# Designing a nanobody against a bacterial N-acetyltransferase

Target, an N-acetyltransferase from a Clostridiales bacterium: MDEVSIEFKGNKSVAFVGDSEIGVCEFNVLDGKWIIVHTEVNSNYRGSGIAKKLLDRVVAEARNKNIKIIPKCEYAIKVMVGKNEYSDVIE

Starting nanobody (the binder), numbered sequentially along its chain: EVQLVESGGGLVQAGDSLRLSCTASGRTSNLSTMAWFRQAPGKEREFVSVIDTRDGSTDYADSVRGRFSISADSAKNTVYLQMNSLKPEDTAVYYCAVSGFSKSYIRSRSSSSVHWGQGTQVTVSS

Here is the predicted structure of the unmutated complex.
Amino acid sequence: MDEVSIEFKGNKSVAFVGDSEIGVCEFNVLDGKWIIVHTEVNSNYRGSGIAKKLLDRVVAEARNKNIKIIPKCEYAIKVMVGKNEYSDVIE
Amino acid sequence: EVQLVESGGGLVQAGDSLRLSCTASGRTSNLSTMAWFRQAPGKEREFVSVIDTRDGSTDYADSVRGRFSISADSAKNTVYLQMNSLKPEDTAVYYCAVSGFSKSYIRSRSSSSVHWGQGTQVTVSS
């Protein structure tokens, strides 16, 4: 059975099945802030909640470091902007 | 657990054609994006071409557009690069790559999120 694991790797969270990457939420660092620029999940795993897990892994790391996030990619904007859940971490 | 075997490289003259192939084996069910990159001596590895094996769509570096053609045989997990009208500047080690990510992501992130082959040398003499 394929099990998905999520890891934080420098400037991104990554979803793995075995040794293959099947999802990513990536950010750039600008003036000490994290700009989420890309979120993508392999089409075989679409609709399984992995994009949200990838985003939330980045958010968890930013919260731990007291870093503010600017959502720039379409998915991150949709999920984070105007939501009380992320009000503490959005710039 | 993903293995890539490239073949088809060699020494040819300017104007000649070559066809490279690469077969992926192992745990490949989520790896529908297949690509070729190349690295010339003293240069960084650069994108050549990519195909999404699900819809057959392709993309090419400007330097090879119109001369190179990428194709795939999904039943064999094999990607091909037909290289026509070869020039000395096409001399490089050509690397096969496979990924579960989109064509555009792989083009912009050439050093990560892929499985790499060992490379096959293409040398084009004038």

All structures and effects on binding described here are computed predictions, not measurements.

## 1. S to D at position 32

Binder S32, in CDR1, has no stable contact with the target. The predicted effect of D on binding is unfavorable. D32 only grazes target N42 and N44, so its charge may be approaching the interface without compensating hydrogen bonds. The starting design stays.

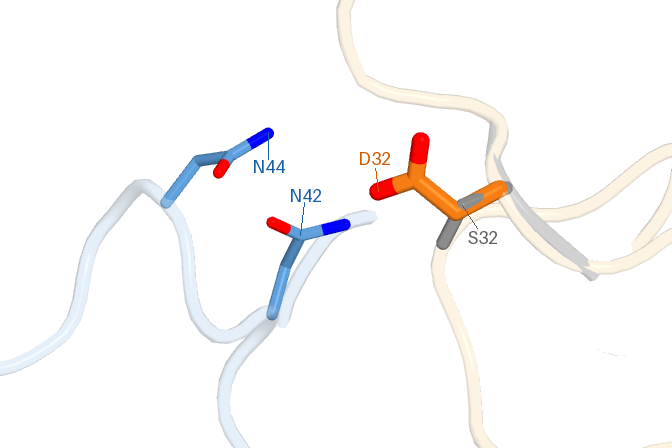
S to D at position 32 beside target N42 and N44, with the old side chain gray, the new one orange and target residues blue. Here and below, any dashes link polar atoms that lie close in one sampled model; the discussion ignores those that don't recur across predictions.

## 2. L to F at position 31, S to L at position 113

Binder L31 (CDR1) brushes target S20, and S113 (CDR3) hydrogen-bonds to target E21. The pair is predicted to compromise affinity and is dropped.

F31 finds no steady partner, while L113 rests against target K12, V14, E21 and V24. Binder N30 loses its hydrogen bond to target N44, and binder Y105 loses its contacts with target V24 and E26. The new packing may come at the expense of existing contacts.

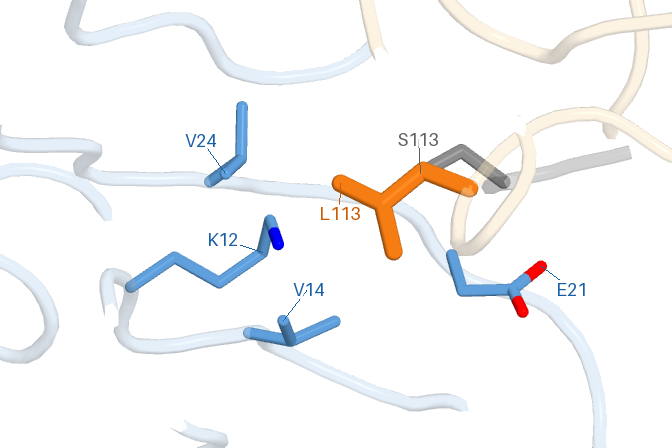
S to L at position 113, with target K12, V14, E21 and V24.

## 3. N to L at position 30, F to Q at position 101

Binder N30 (CDR1) hydrogen-bonds to target N44 and Y45, lies against Y45, and bonds through its backbone to target N42. Binder F101 (CDR3) covers target E21, I22, G23, V24 and E40.

The variant is predicted to associate far less readily than the starting design, and no reliable complex emerges. Leucine cannot make side-chain hydrogen bonds and glutamine offers little nonpolar surface, so either could be responsible.

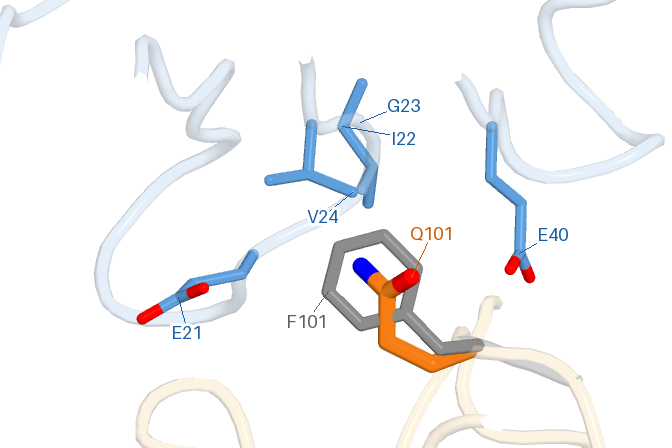
F to Q at position 101, laid onto the earlier pose, with target E21, I22, G23, V24 and E40.

## 4. Y to H at position 105

Binder Y105, in CDR3, lies against target V24 and H38 and hydrogen-bonds to target E26. Histidine is predicted to be strongly unfavorable, leaving the binding mode uncertain. Its smaller ring probably cannot both cover that surface and reach E26. Y105 stays.

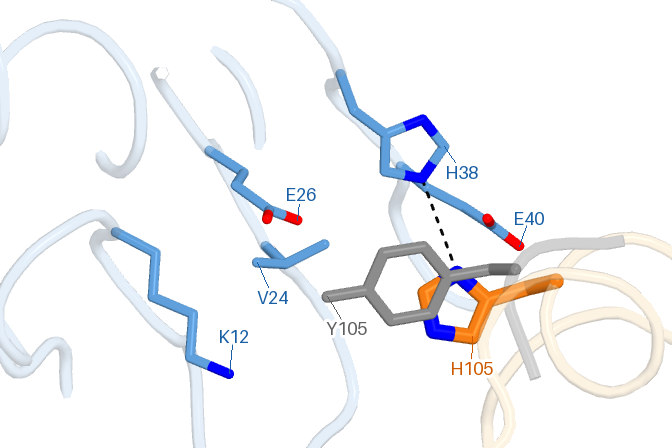
Y to H at position 105, with target K12, V24, E26, H38 and E40.

## 5. N to G at position 30, R to K at position 54

Binder N30 engages target N42, N44 and Y45, and R54 (CDR2) hydrogen-bonds to target S43. These mutations are predicted to compromise affinity severely, and neither is kept.

G30 retains only the backbone bond to N42, and K54 has no lasting contact. Binder H115 gains packing against target S20, but this apparently cannot offset a looser hold on the target's N42 to Y45 loop.

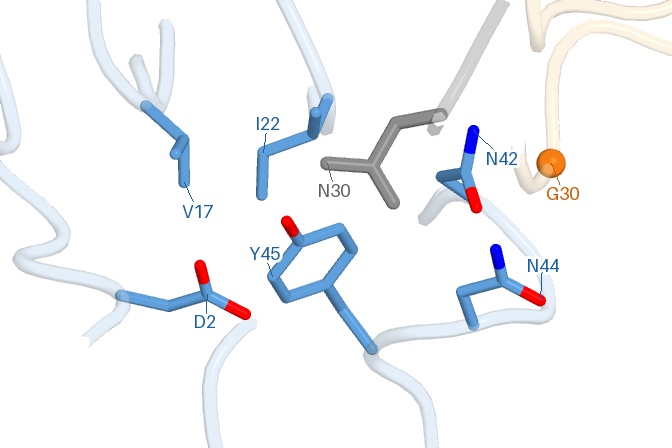
N to G at position 30, with target D2, V17, I22, N42, N44 and Y45.

## 6. L to N at position 31

Binder L31 makes only glancing contact with target S20. The asparagine variant is predicted to associate far less readily, so leucine stays. N31 brushes S20 just as before, and the contacts do not explain the loss. Leucine may help shape CDR1.

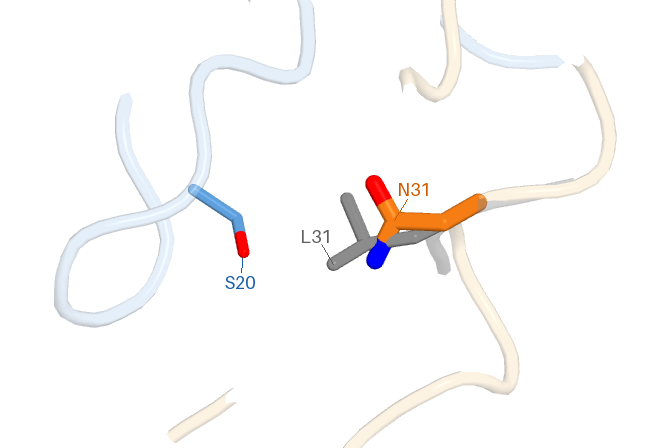
L to N at position 31, with target S20.

## 7. R to F at position 109, S to K at position 113

In CDR3, binder R109 forms a salt bridge with target E26, and S113 hydrogen-bonds to target E21. The predicted effect is strongly unfavorable, with no dependable docking, and the pair is discarded. Phenylalanine cannot form the salt bridge, and lysine may crowd position 113 or be repelled by target K12.

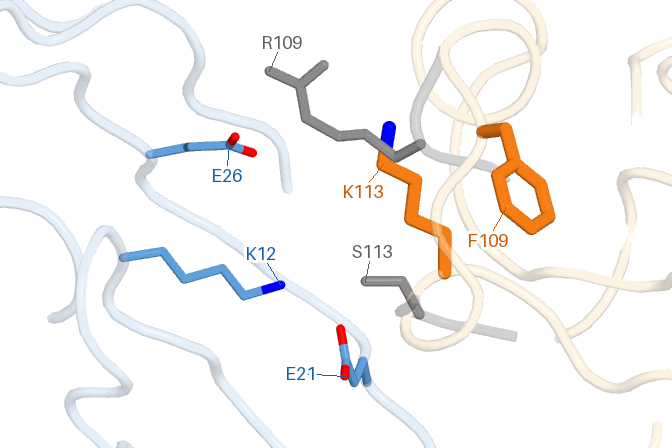
R to F at position 109 and S to K at position 113, with target K12, E21 and E26.

## 8. N to W at position 30, F to L at position 101

Binder N30 makes mostly polar contacts with target N42, N44 and Y45, while F101 covers target E21 to V24 and E40. The mutations are predicted to boost affinity, and this becomes the best design so far.

W30 preserves the backbone bond to N42 and spreads across target V17, S20, I22, N44 and Y45. L101 keeps the old packing except at V24, and binder R109 now also packs against target E26. The broad indole ring plausibly buries more surface, though the two mutations' contributions cannot be separated.

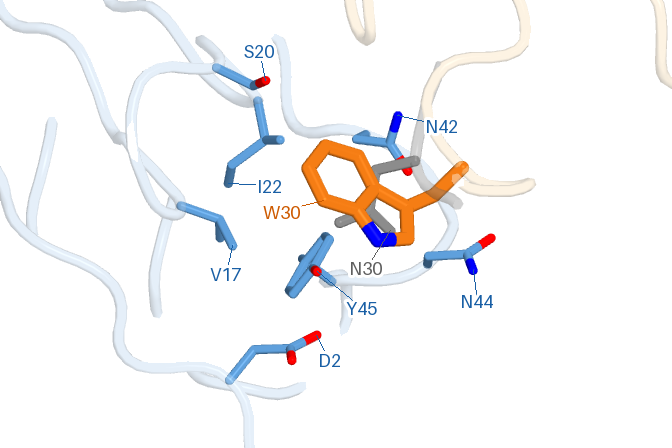
N to W at position 30, with target D2, V17, S20, I22, N42, N44 and Y45.

## 9. G to L at position 100, S to E at position 102

In CDR3, the backbone of binder G100 bonds to target N42, and S102 bonds to target E40 through both backbone and side chain. The variant is predicted to associate far less readily than the best design so far, with no convincing complex, and is dropped. Leucine may crowd a close backbone approach, while glutamate could be repelled by E40.

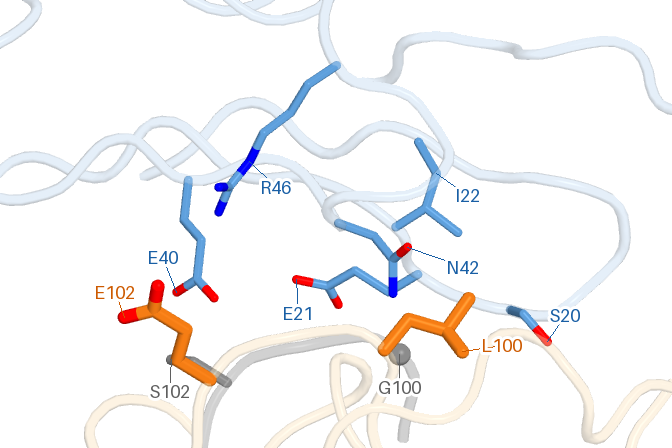
G to L at position 100 and S to E at position 102, with target S20, E21, I22, E40, N42 and R46.

## 10. S to D at position 102

Binder S102 holds target E40 by backbone and side chain. Aspartate has essentially no predicted effect, and serine is retained.

D102 keeps only the backbone bond. Binder S29 gains hydrogen bonds to target N44 and Y45, and binder W30 trades packing on target V17 and N44 for a bond to target S20. The serine hydroxyl seems dispensable, or these shifts compensate for it.

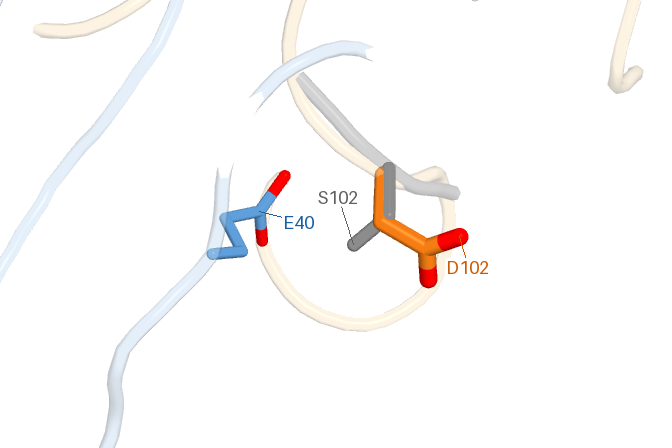
S to D at position 102, with target E40.

## 11. S to D at position 32, S to G at position 113

Binder S32 still lacks a steady partner, and S113 hydrogen-bonds to target E21. The pair is predicted to boost affinity, and both mutations carry forward.

D32 hydrogen-bonds to target N42 and S43, including the S43 backbone, while G113 only skims E21. Binder S29 gains a backbone bond to target N44. Binder W30 bonds to target S20 but leaves V17, N44 and Y45. Aspartate alone was unfavorable in variant 1, so either the altered background lets it find partners or G113 supplies the gain.

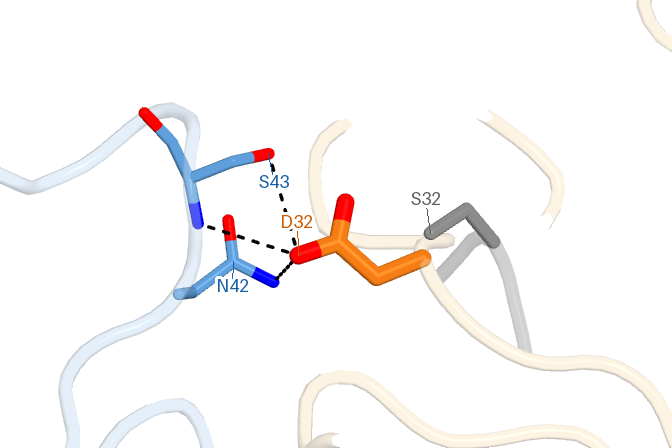
S to D at position 32, with target N42 and S43.

## 12. S to G at position 111

Binder S111, in CDR3, has no regular contact with the target. The glycine variant is predicted to associate more readily and becomes the best design so far. G111 makes no steady contact either, so the interface offers no explanation. Glycine may let the loop bend more comfortably.

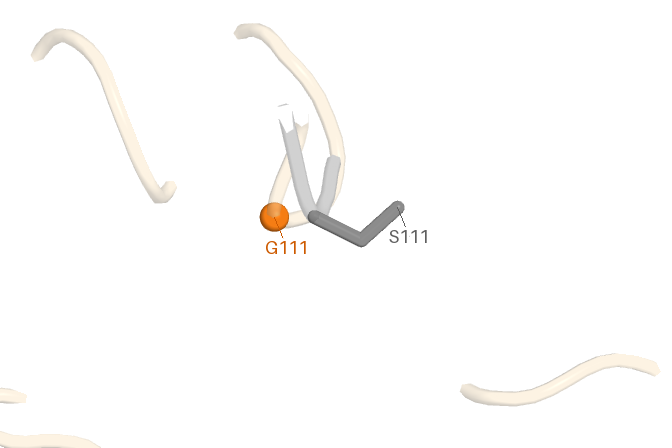
S to G at position 111, with no target residue close enough to draw.

## 13. S to H at position 102, H to N at position 115

Binder S102 bonds to target E40, while H115 (CDR3) rests on target D19 and hydrogen-bonds to target S20. The predicted effect is unfavorable, and neither mutation is kept.

H102 retains just the backbone bond, and N115 hydrogen-bonds to D19 and S20. Binder Y105 gains packing on target E26, but binder W30, D32 and L101 lose contacts with target S20, the S43 backbone and E21, respectively. These scattered losses may outweigh the gains.

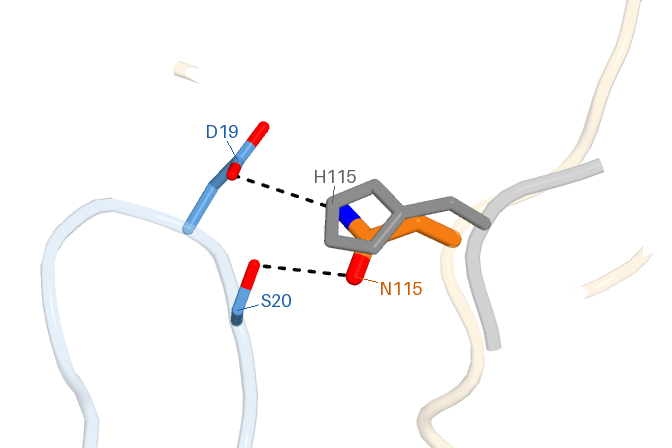
H to N at position 115, with target D19 and S20.

## 14. Y to F at position 105, G to I at position 113

Binder Y105 now hydrogen-bonds to target K12 and E26 while covering V24 and H38, and G113 skims target E21. The mutations are predicted to compromise affinity severely and are dropped.

F105 keeps the packing but loses both hydrogen bonds, I113 hardly reaches E21, and binder S29 loses its bond to target Y45. The missing hydroxyl is a likely cause, though isoleucine may also strain the loop.

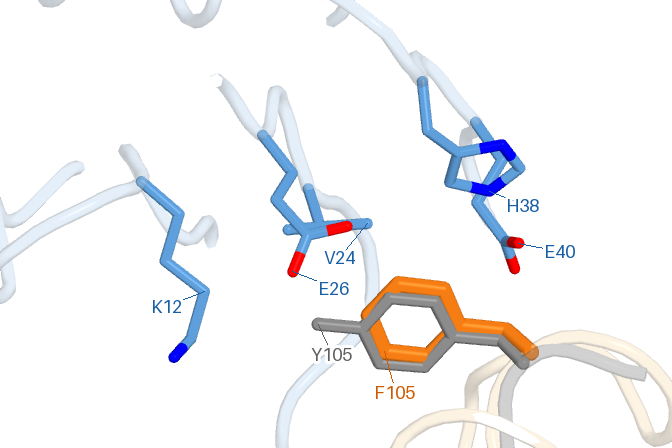
Y to F at position 105, with target K12, V24, E26, H38 and E40.

## 15. R to Y at position 54, Y to E at position 105

Binder R54 now only grazes target S43, whereas Y105 spans target K12, V24, E26 and H38. The variant is predicted to associate far less readily, with no trustworthy pose, and is discarded. Replacing a ring with a negative charge near E26 is the likelier problem, but Y54 may contribute.

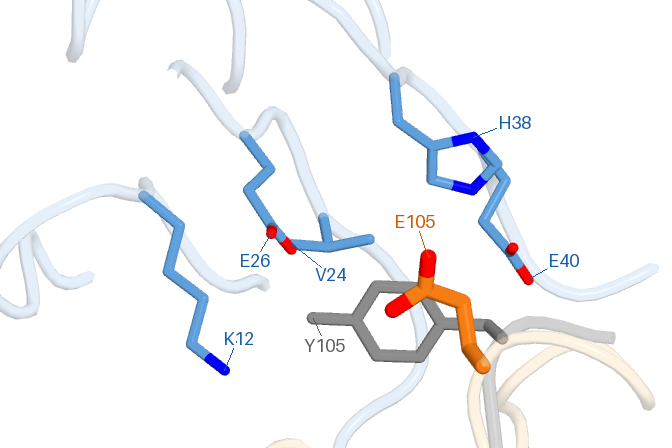
Y to E at position 105, laid onto the earlier pose, with target K12, V24, E26, H38 and E40.

## 16. D to N at position 32, R to M at position 54

Binder D32 hydrogen-bonds to target N42 and S43, and R54 brushes S43. The pair has essentially no predicted effect and is not adopted.

N32 only lightly touches N42 and S43, and M54 grazes target N44. Unless the mutations offset each other, neither D32's hydrogen bonds nor R54's charge appears essential.

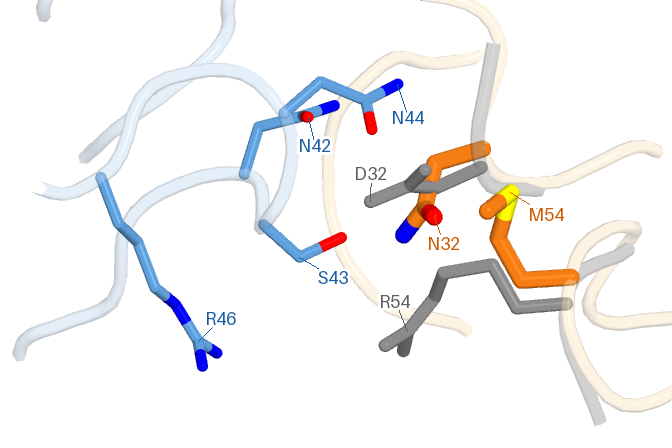
D to N at position 32 and R to M at position 54, with target N42, S43, N44 and R46.

## 17. Y to D at position 105

Binder Y105 covers target V24 and H38 and bonds to K12 and E26. Aspartate is predicted to compromise affinity severely, leaving no well-defined complex. It is probably too short to replace the ring and may be repelled by target E26 and E40. Y105 stays.

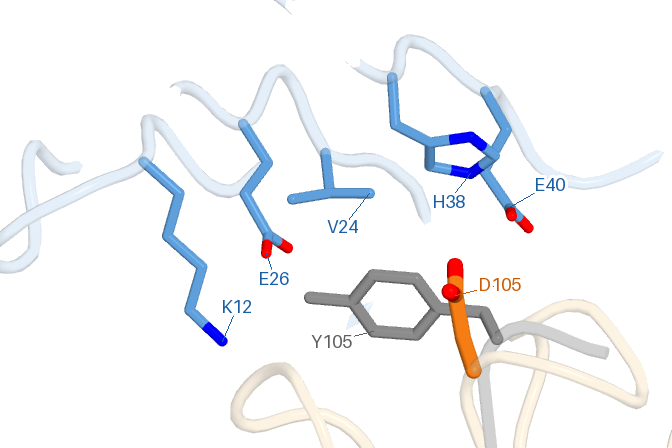
Y to D at position 105, laid onto the earlier pose, with target K12, V24, E26, H38 and E40.

## 18. R to Q at position 54, G to V at position 100

Binder R54 brushes target S43, and the G100 backbone bonds to target N42. The variant is predicted to associate far less readily, cannot be placed reliably, and is dropped. Since variant 16 tolerates losing R54, the branched valine in a tight space is the stronger suspect.

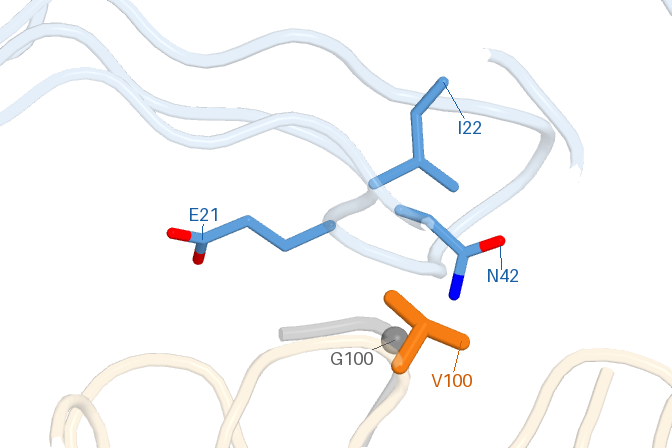
G to V at position 100, with target E21, I22 and N42.

## 19. G to E at position 100

Binder G100 contacts target N42 through its backbone alone. Glutamate is predicted to be strongly unfavorable, and glycine stays.

E100 keeps that bond, packs against target S20 and I22, and hydrogen-bonds to S20. Binder R27 gains a bond to the target V17 backbone. However, binder W30 loses its S20 bond and I22 packing, and binder S29 loses its bond to target Y45. A side chain here seems to compete for W30's space.

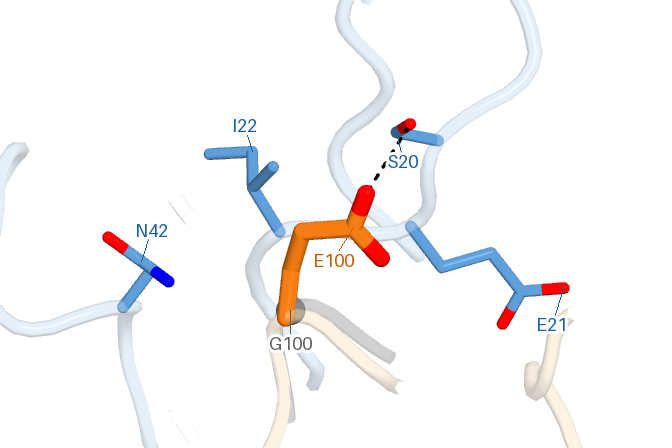
G to E at position 100, with target S20, E21, I22 and N42.

## What this target wants

The best design overall is variant 12, carrying W30, D32, L101, G111 and G113. It has a confidently modelled interface and is predicted to bind far better than the start.

Final sequence: EVQLVESGGGLVQAGDSLRLSCTASGRTSWLDTMAWFRQAPGKEREFVSVIDTRDGSTDYADSVRGRFSISADSAKNTVYLQMNSLKPEDTAVYYCAVSGLSKSYIRSRSGSGVHWGQGTQVTVSS

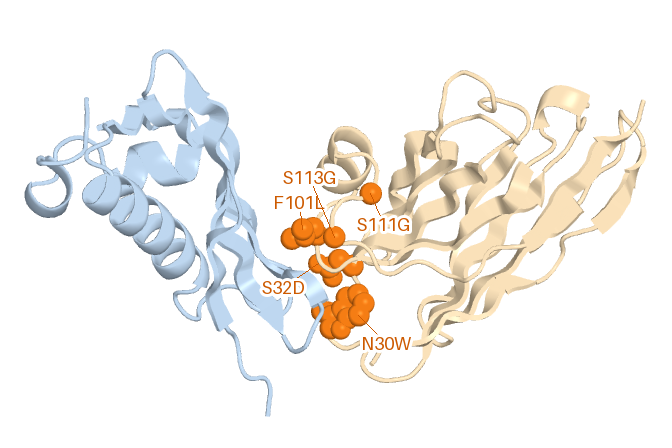
The final complex, with the target pale blue, the binder pale orange and side chains that differ from the start as orange spheres.

In CDR3, the predictions favor tyrosine at binder position 105, with its ring on target V24 and H38 and its hydroxyl bonded to K12 and E26. They favor glycine at 100, beside target N42, and a nonpolar side chain at 101, over target I22 and G23. Binder 102 bonds to target E40 through its backbone and accepts serine or aspartate. R109, paired with target E26, and H115, on target D19 and S20, are worth retaining, although each was changed only alongside another mutation. Glycine suits 111 and, less certainly, 113.

In CDR1, the predictions favor a large aromatic at binder position 30, against target S20 and I22, and leucine at 31. Binder S29 and D32 hydrogen-bond to the target's N42 to Y45 loop, though aspartate's value depends on context. Position 54 in CDR2 appears peripheral.

The predictions argue against replacing Y105, adding a side chain at 100, putting asparagine at 31 or placing bulk at 113. New contacts are no advantage in these models when they displace the ones already carrying the interface.